User: What chemical problem does a binder face on this HMA2 domain-containing protein from Streptomycetaceae, if it starts as the following 90-residue minibinder?

Target: MPSLLAAAAGYRSVDLDVRPRSVIPGRQRWDVKLVVGRPQAAEVLAALLRRLPGITEAQASPITGGVLVRHDARVRAADVGGLVRKAVTAMVEG

Starting binder: SLSEEEEEEVKEIVKKYKKYHEAIRELSDYEEFREDMEKLEDKFEEVEEALEDILYKGKDEKKNLKKLKEKFKEFEEKWEEVMKKIEEKQ

In silico complex, binder last:
């Protein structure tokens, strides 16, 4: 059972599914190919991100795979990528 | 429902929208144009909303197509304005 989840890990390969596109103070855009064509997945991902302390806005496009994250100082800019990857993982497992 | 020609119009806008998405992300790091890029991205998000209404929500298709064309035109006008500013500075 756990090995079946690991075997399906192609969706959990953060390097293949989550890529940074732009980083400016308090606003970052990422690409998450997994949500392309999947509007419900895009909304789940955005909702997961919005629940994180310090995330002030999150949107995910099922058209492009683009993910917008706005954050305040409680979140370090360098940590946003990890948060996006964790949210994608939680969406897939969950 | 939308005609074949109207469906083709939507498909063409989606194709252009995806290309603009890539271009905007490559340009968003230019601090000199930060304010212009933020306004451009706001209009881009309005196009995203209109596209989702047509592609995934399936109601009032003709009304939503009119809205999409209006928002896309507004975006493209701002895009051209910003590109001219960038070209003049380069």
């Amino acid at each position: 059972m756990p090995s079946l989840l690991a075997a399906a890990a192609g969706y959990r390969s953060v390097d293949l599914d989550v890529r940074p596109r732009s980083v400016i103070p308090g606003r970052q855009r990422w690409d998450v190919k997994l949500v392309v064509g999947r509007p419900q997945a895009a909304e789940v991902l955005a909702a997961l991100l919005r629940r994180l302390p310090g995330i002030t806005e999150a949107q995910a496009s099922p058209i492009t795979g683009g993910v917008l994250v706005r954050h305040d100082a409680r979140v370090r800019a360098a940590d946003v990528g990890g948060l996006v990857r964790k949210a994608v993982t939680a969406m897939v497992e969950g | 429902s939308l005609s074949e020609e109207e469906e083709e119009e939507v498909k063409e806008i989606v194709k252009k929208y995806k290309k603009y998405h890539e271009a905007i992300r490559e340009l968003s790091d230019y601090e000199e144009f930060r304010e212009d890029m933020e306004k451009l991205e706001d209009k881009f998000e309005e196009v995203e909303e209109a596209l989702e209404d047509i592609l995934y929500k399936g109601k009032d298709e003709k009304k939503n197509l009119k809205k999409l064309k209006e928002k896309f035109k507004e975006f493209e006008e701002k895009w051209e304005e910003v590109m001219k500013k960038i070209e003049e500075k380069q």

Advisor: It must cover two unlike surfaces: strands rich in charged residues, especially arginine, and a largely nonpolar loop, Pro62, Ile63 and Thr64. The binder faces both with its first two helices. All structures here are modeled, and every binding outcome is a prediction drawn from them.

User: What does H21Y+R34N do?

Advisor: It is predicted to improve binding and becomes the reference, the design to beat. On helix 1, Tyr21 keeps histidine's hydrogen bond to target Asp31 and its contact with Thr64, while the larger ring also presses against Asp31 and Gly66. Asn34 only grazes target Ile24. Either mutation could be responsible.

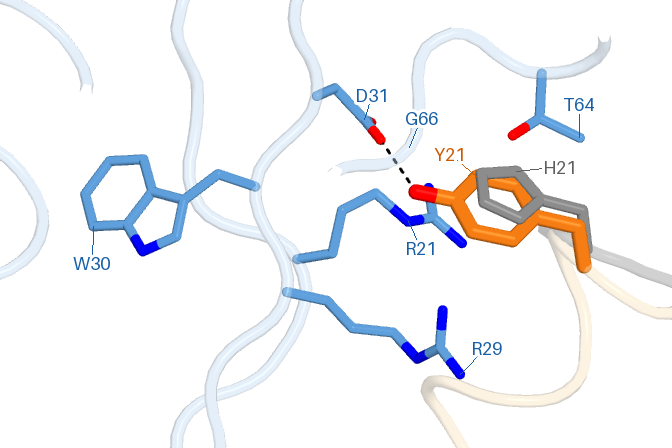
H21Y near target Asp31, Thr64 and Gly66, with the old side chain gray, the new one orange and target residues blue. Here and below, any dashes link polar atoms that lie close in one sampled model; a bond that most other predictions lack is treated as absent in the text.

User: And E38I, on helix 2?

Advisor: This mutation is predicted to be tolerated, with no gain, so the reference stays. Glu38 only brushes target Arg27 and Arg70, and isoleucine makes no lasting contact, so little seems to be at stake.

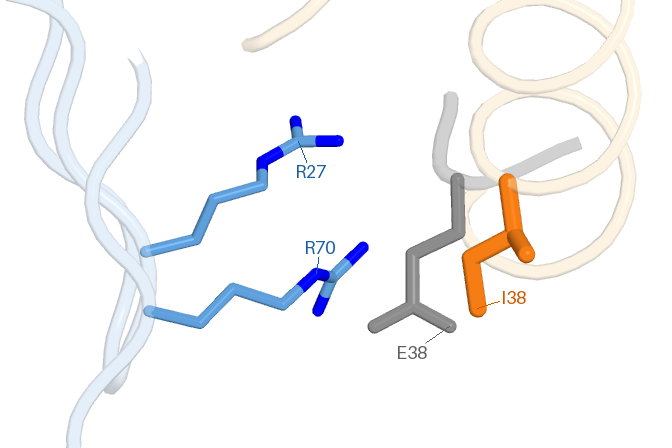
E38I with target Arg27 and Arg70.

User: What about E52A?

Advisor: It is predicted to impair binding and is dropped. Glu52 rests against target Pro62, which alanine cannot reach. Glutamate's methylene groups probably provide useful nonpolar packing.

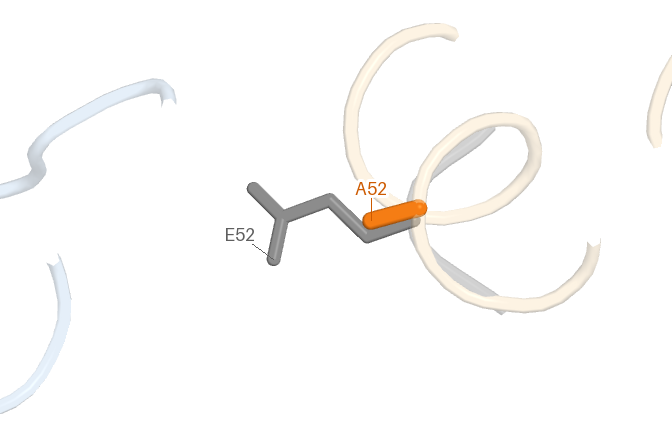
E52A, with the old binder laid onto the new pose and no target residue close enough to draw.

User: How does F44H+E48D fare?

Advisor: The pair is predicted to be severely damaging and is discarded. Phe44 lightly touches target Arg29 and Glu48 hydrogen-bonds to Ser61, but the candidate has no reliable bound arrangement, so contacts cannot assign blame.

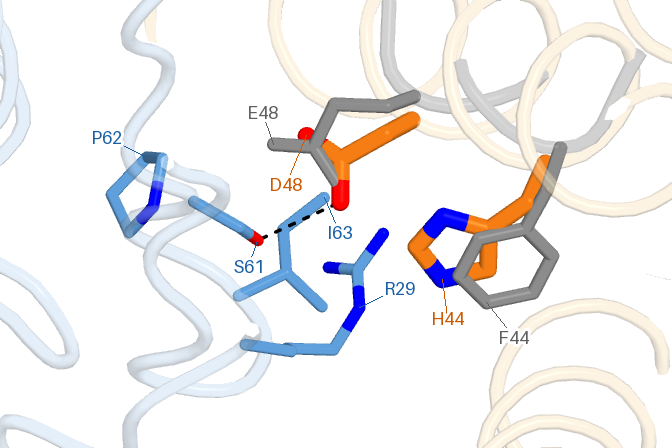
F44H+E48D near target Arg29, Ser61, Pro62 and Ile63.

User: And L51I+E52D?

Advisor: Predicted binding diminishes sharply, with no credible pose, and the reference stands. Binder Leu51 and Glu52 lie against target Ile63 and Pro62. Branching one side chain near the backbone and shortening the other may spoil that fit, and both replacements favor helices less.

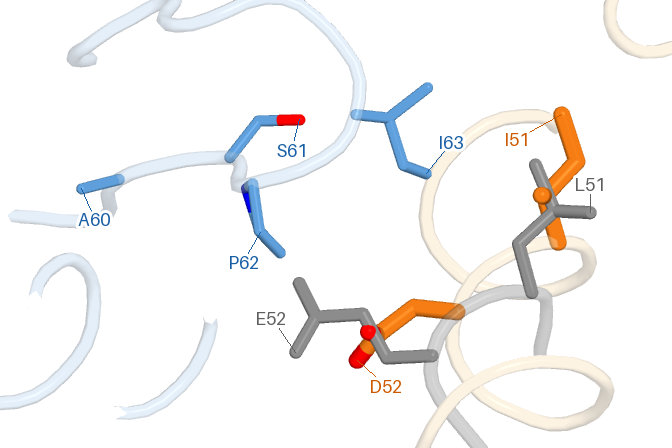
L51I+E52D beside target Ser61, Pro62 and Ile63.

User: What happens with E41R+E52R?

Advisor: These are predicted to impair binding greatly and are not kept. Glu41 forms salt bridges with target Arg27 and Arg29, so arginine there would plausibly be repelled. The pose becomes too uncertain to tell, and losing Glu52 may also contribute.

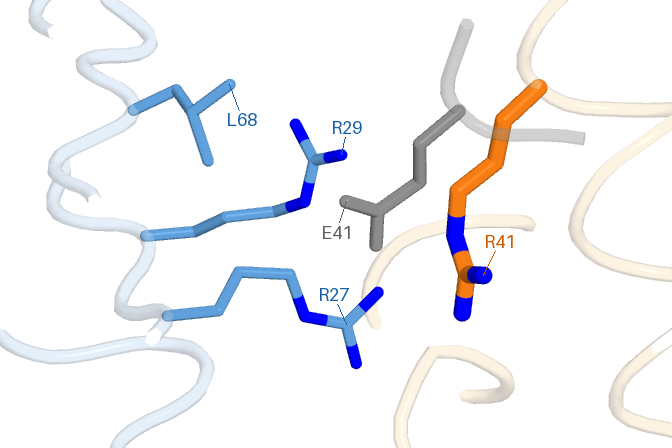
E41R near target Arg27, Arg29 and Leu68.

User: What about M37L+E45D?

Advisor: This candidate is predicted to boost binding and becomes the reference. Glu45 touches target Leu68 but sits near the like-charged Glu57, whereas the shorter Asp45 pairs with Arg29. Binder Tyr21 also gains a hydrogen bond to target Arg21. Better charge matching is a likely reason, though Leu37, without steady target contact, could help indirectly.

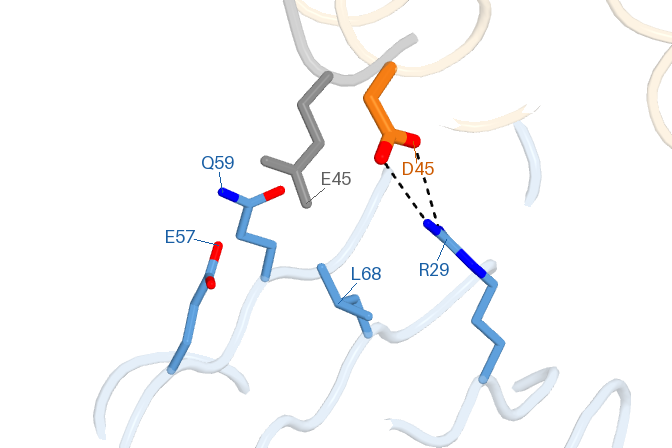
E45D among target Arg29, Glu57, Gln59 and Leu68.

User: And E48D alone?

Advisor: It is predicted to be advantageous and is carried forward. Aspartate retains the hydrogen bond to target Ser61, while binder Glu38 now reaches Ile24 and Glu52 reaches Ile63. The shorter side chain may let helix 2 settle closer. This casts suspicion on F44H in the earlier pair, although the background differs.

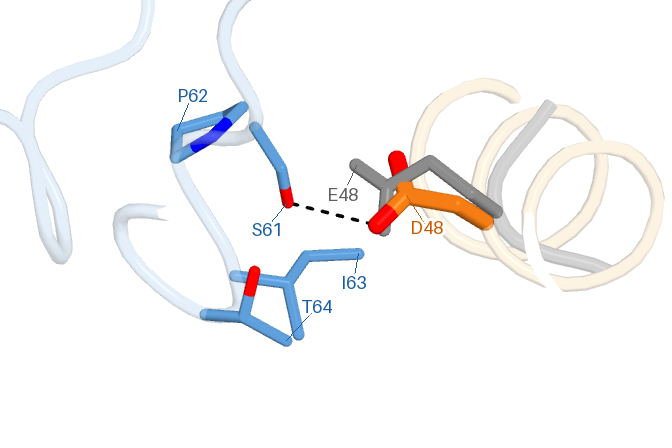
E48D beside target Ser61, Pro62, Ile63 and Thr64.

User: What does Y21A do?

Advisor: A large loss of binding is predicted, so tyrosine stays. Binder Tyr21 hydrogen-bonds to target Arg21 and Asp31 and packs against both, plus Thr64. Alanine retains only the Thr64 contact, suggesting that the ring and its hydroxyl anchor helix 1.

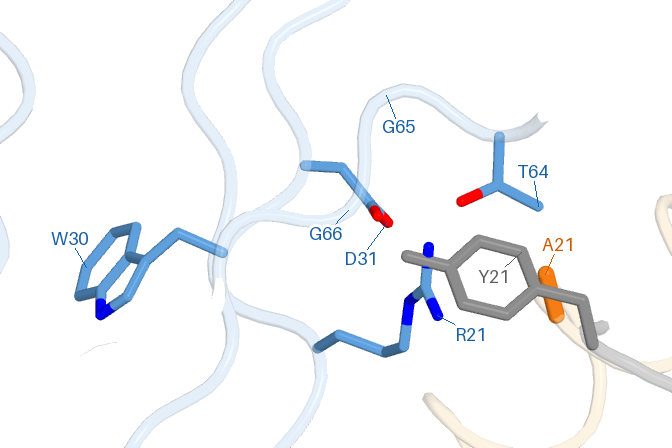
Y21A near target Arg21, Asp31 and Thr64.

User: And N34E?

Advisor: The prediction is that it diminishes binding, and it is rejected. Either residue just skims target Ile24, but binder Ser28 loses its hold on the Arg21 backbone and Ser22, and Glu38 leaves Ile24. The cost appears indirect.

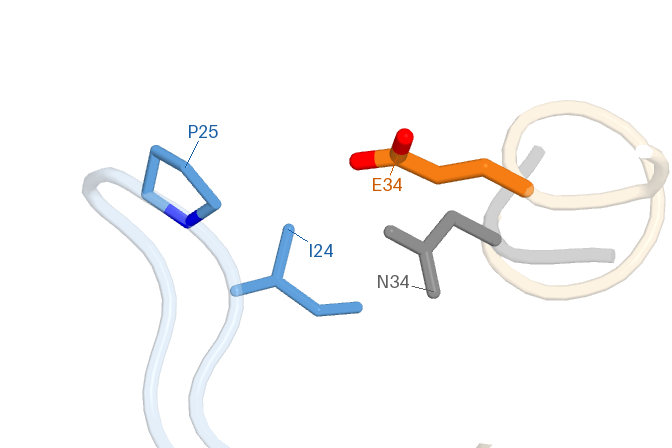
N34E beside target Ile24 and Pro25.

User: How about Y17W+L55F?

Advisor: The pair is predicted to be damaging and is set aside. Trp17 still meets target Ile63 and Thr64, Phe55 still meets Ile63, and new contacts appear elsewhere. The contacts therefore do not explain the loss.

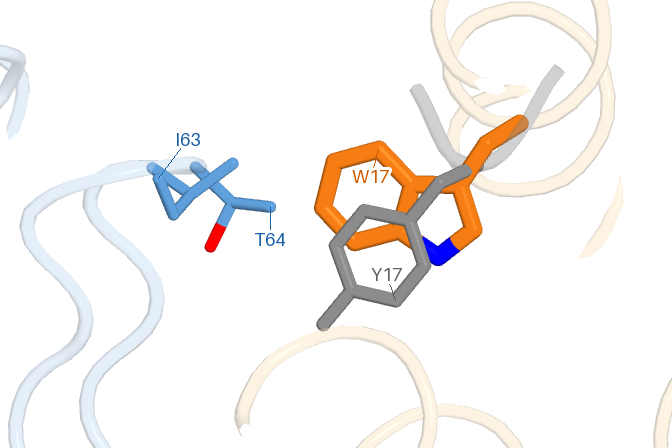
Y17W next to target Ile63 and Thr64.

User: What of L68A+W79Y, on the binder's third helix?

Advisor: Binding is predicted to improve, making this the reference. Neither position steadily touches the target, before or after. Binder Lys18 gains contact with Ile63 and Glu41 hydrogen-bonds to Ser22, although Tyr21 loses packing on Asp31. The helices may shift slightly, but the cause is unclear.

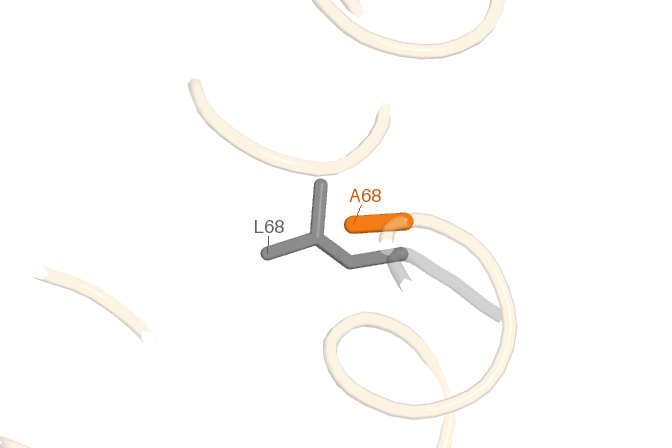
L68A, with no target residue close enough to draw.

User: And Y56M?

Advisor: This mutation is predicted to impair binding, so Tyr56 remains. Methionine touches the same target residues, Pro39 and Pro62, but neighboring Leu55 loses Ile63. A flat aromatic ring probably suits prolines better than a flexible chain does.

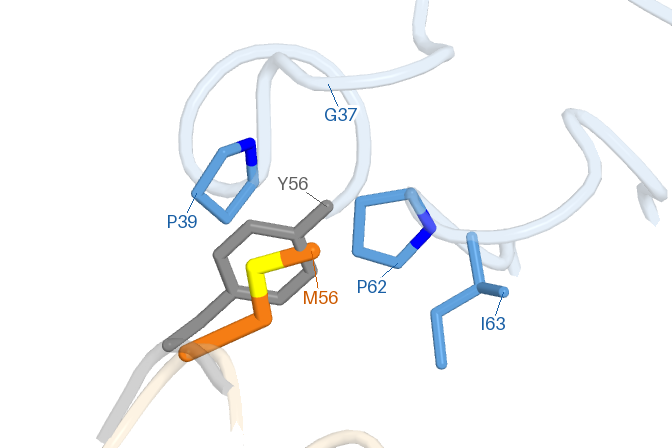
Y56M near target Pro39, Pro62 and Ile63.

User: What does K39E do?

Advisor: The charge reversal is predicted to be tolerated but neutral, and it is not adopted. Neither side chain at binder position 39 holds a target contact, so the added negative charge apparently finds no partner.

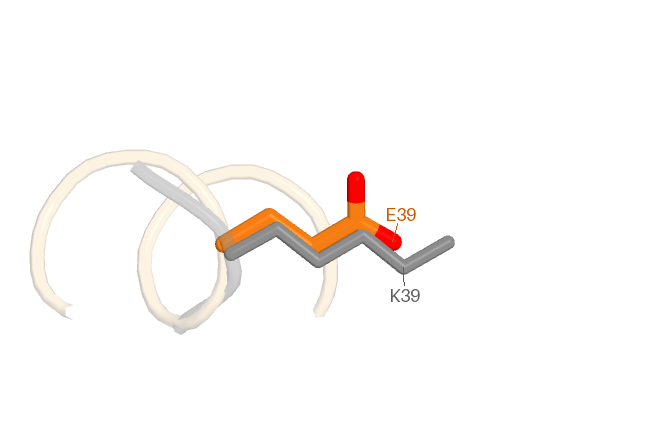
K39E, with no target residue close enough to draw.

User: And Y21E+E41W+D45N?

Advisor: Together they are predicted to diminish binding drastically, leaving no dependable pose, and all are dropped. They remove the tyrosine ring, put an acid near target Asp31, and eliminate the charges that pair with Arg27 and Arg29. Their individual costs cannot be separated.

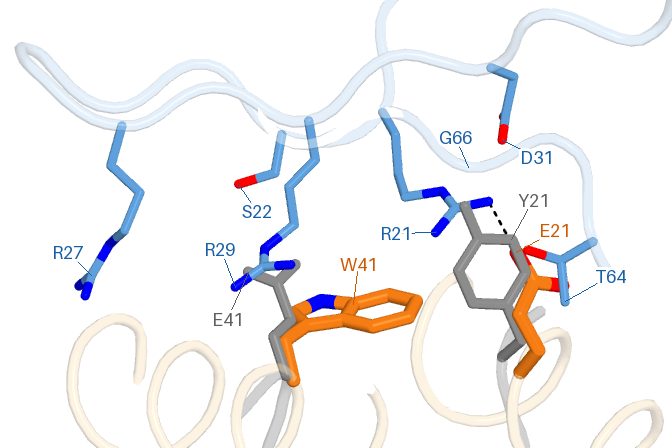
Y21E and E41W near target Arg21, Arg27, Arg29 and Asp31.

User: How does R25Y+E41I fare?

Advisor: It is predicted to be damaging, and the reference holds. Tyr25 packs against target Arg21, Ser22 and Arg29 and hydrogen-bonds to Arg29, but gives up arginine's salt bridge to Asp31. Ile41 merely touches Arg27, losing both salt bridges, and binder Tyr21 loses its hydrogen bonds to Arg21. The new packing seemingly cannot replace these polar links.

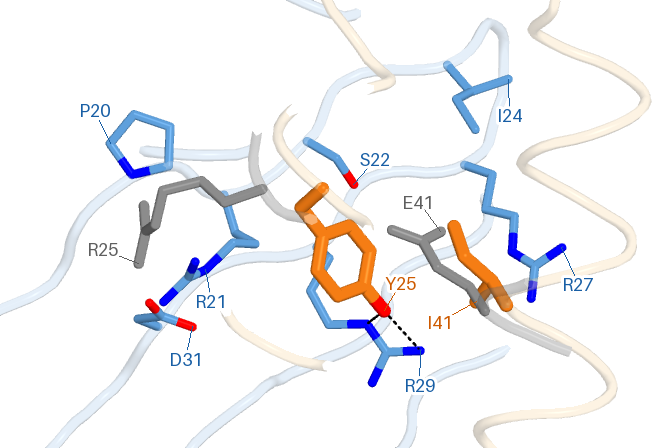
R25Y+E41I among target Arg21, Ser22, Arg27, Arg29 and Asp31.

User: What about Y17L+E49K+D60A?

Advisor: The combination is predicted to boost binding and becomes the reference. Leu17 gives up tyrosine's contacts with target Ile63 and Thr64, Lys49 gains a hydrogen bond to Gln59, and Ala60, in a binder loop, makes no steady contact. Elsewhere, binder Glu38 pairs with Arg70 and Phe44 meets Thr64. No single mutation can be credited.

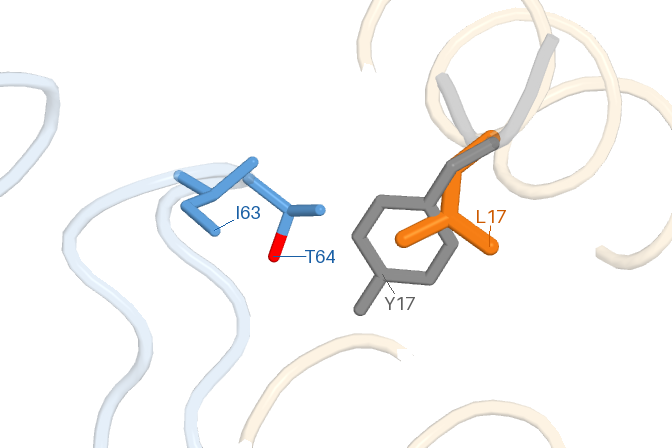
Y17L beside target Ile63 and Thr64.

User: Which design is best overall?

Advisor: That last candidate, which has a confidently modeled interface and is predicted to bind far better than the start. It carries Y17L+H21Y+R34N+M37L+E45D+E48D+E49K+D60A+L68A+W79Y.

Final binder: SLSEEEEEEVKEIVKKLKKYYEAIRELSDYEEFNEDLEKLEDKFDEVDKALEDILYKGKAEKKNLKKAKEKFKEFEEKYEEVMKKIEEKQ

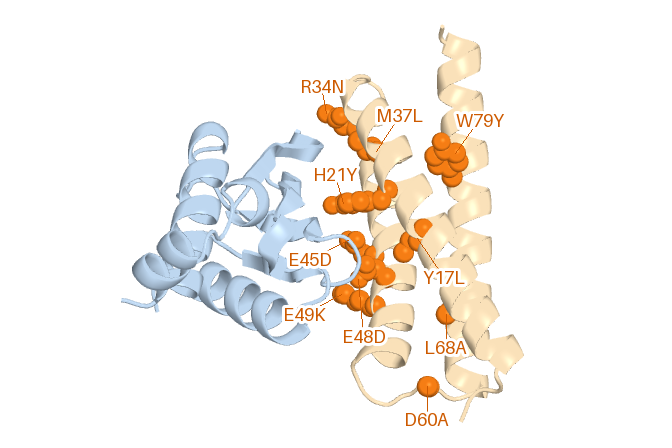
The final complex, with the target pale blue, the binder pale orange and side chains that differ from the start as orange spheres.

User: What does this target want from a binder?

Advisor: On helix 1, the predictions favor tyrosine at 21, packing and hydrogen-bonding between target Arg21 and Asp31, with binder Arg25 also pairing with Asp31. On helix 2, they favor acids facing target Arg27, Arg29 and Arg70, chiefly Glu41 and Asp45, supported by Glu38 and Asp42. Around the target's loop, they favor a short hydrogen-bond acceptor at 48 for Ser61, glutamate's reach at 52 for Pro62, leucine at 55 for Ile63, and an aromatic ring at 56 for Pro39 and Pro62.

They disfavor shortening 21 or 52, glutamate at 34 and methionine at 56. Removing the acid at 41, replacing Phe44 or Leu51, and enlarging 17 and 55 also look risky, though that evidence comes only from combined mutations.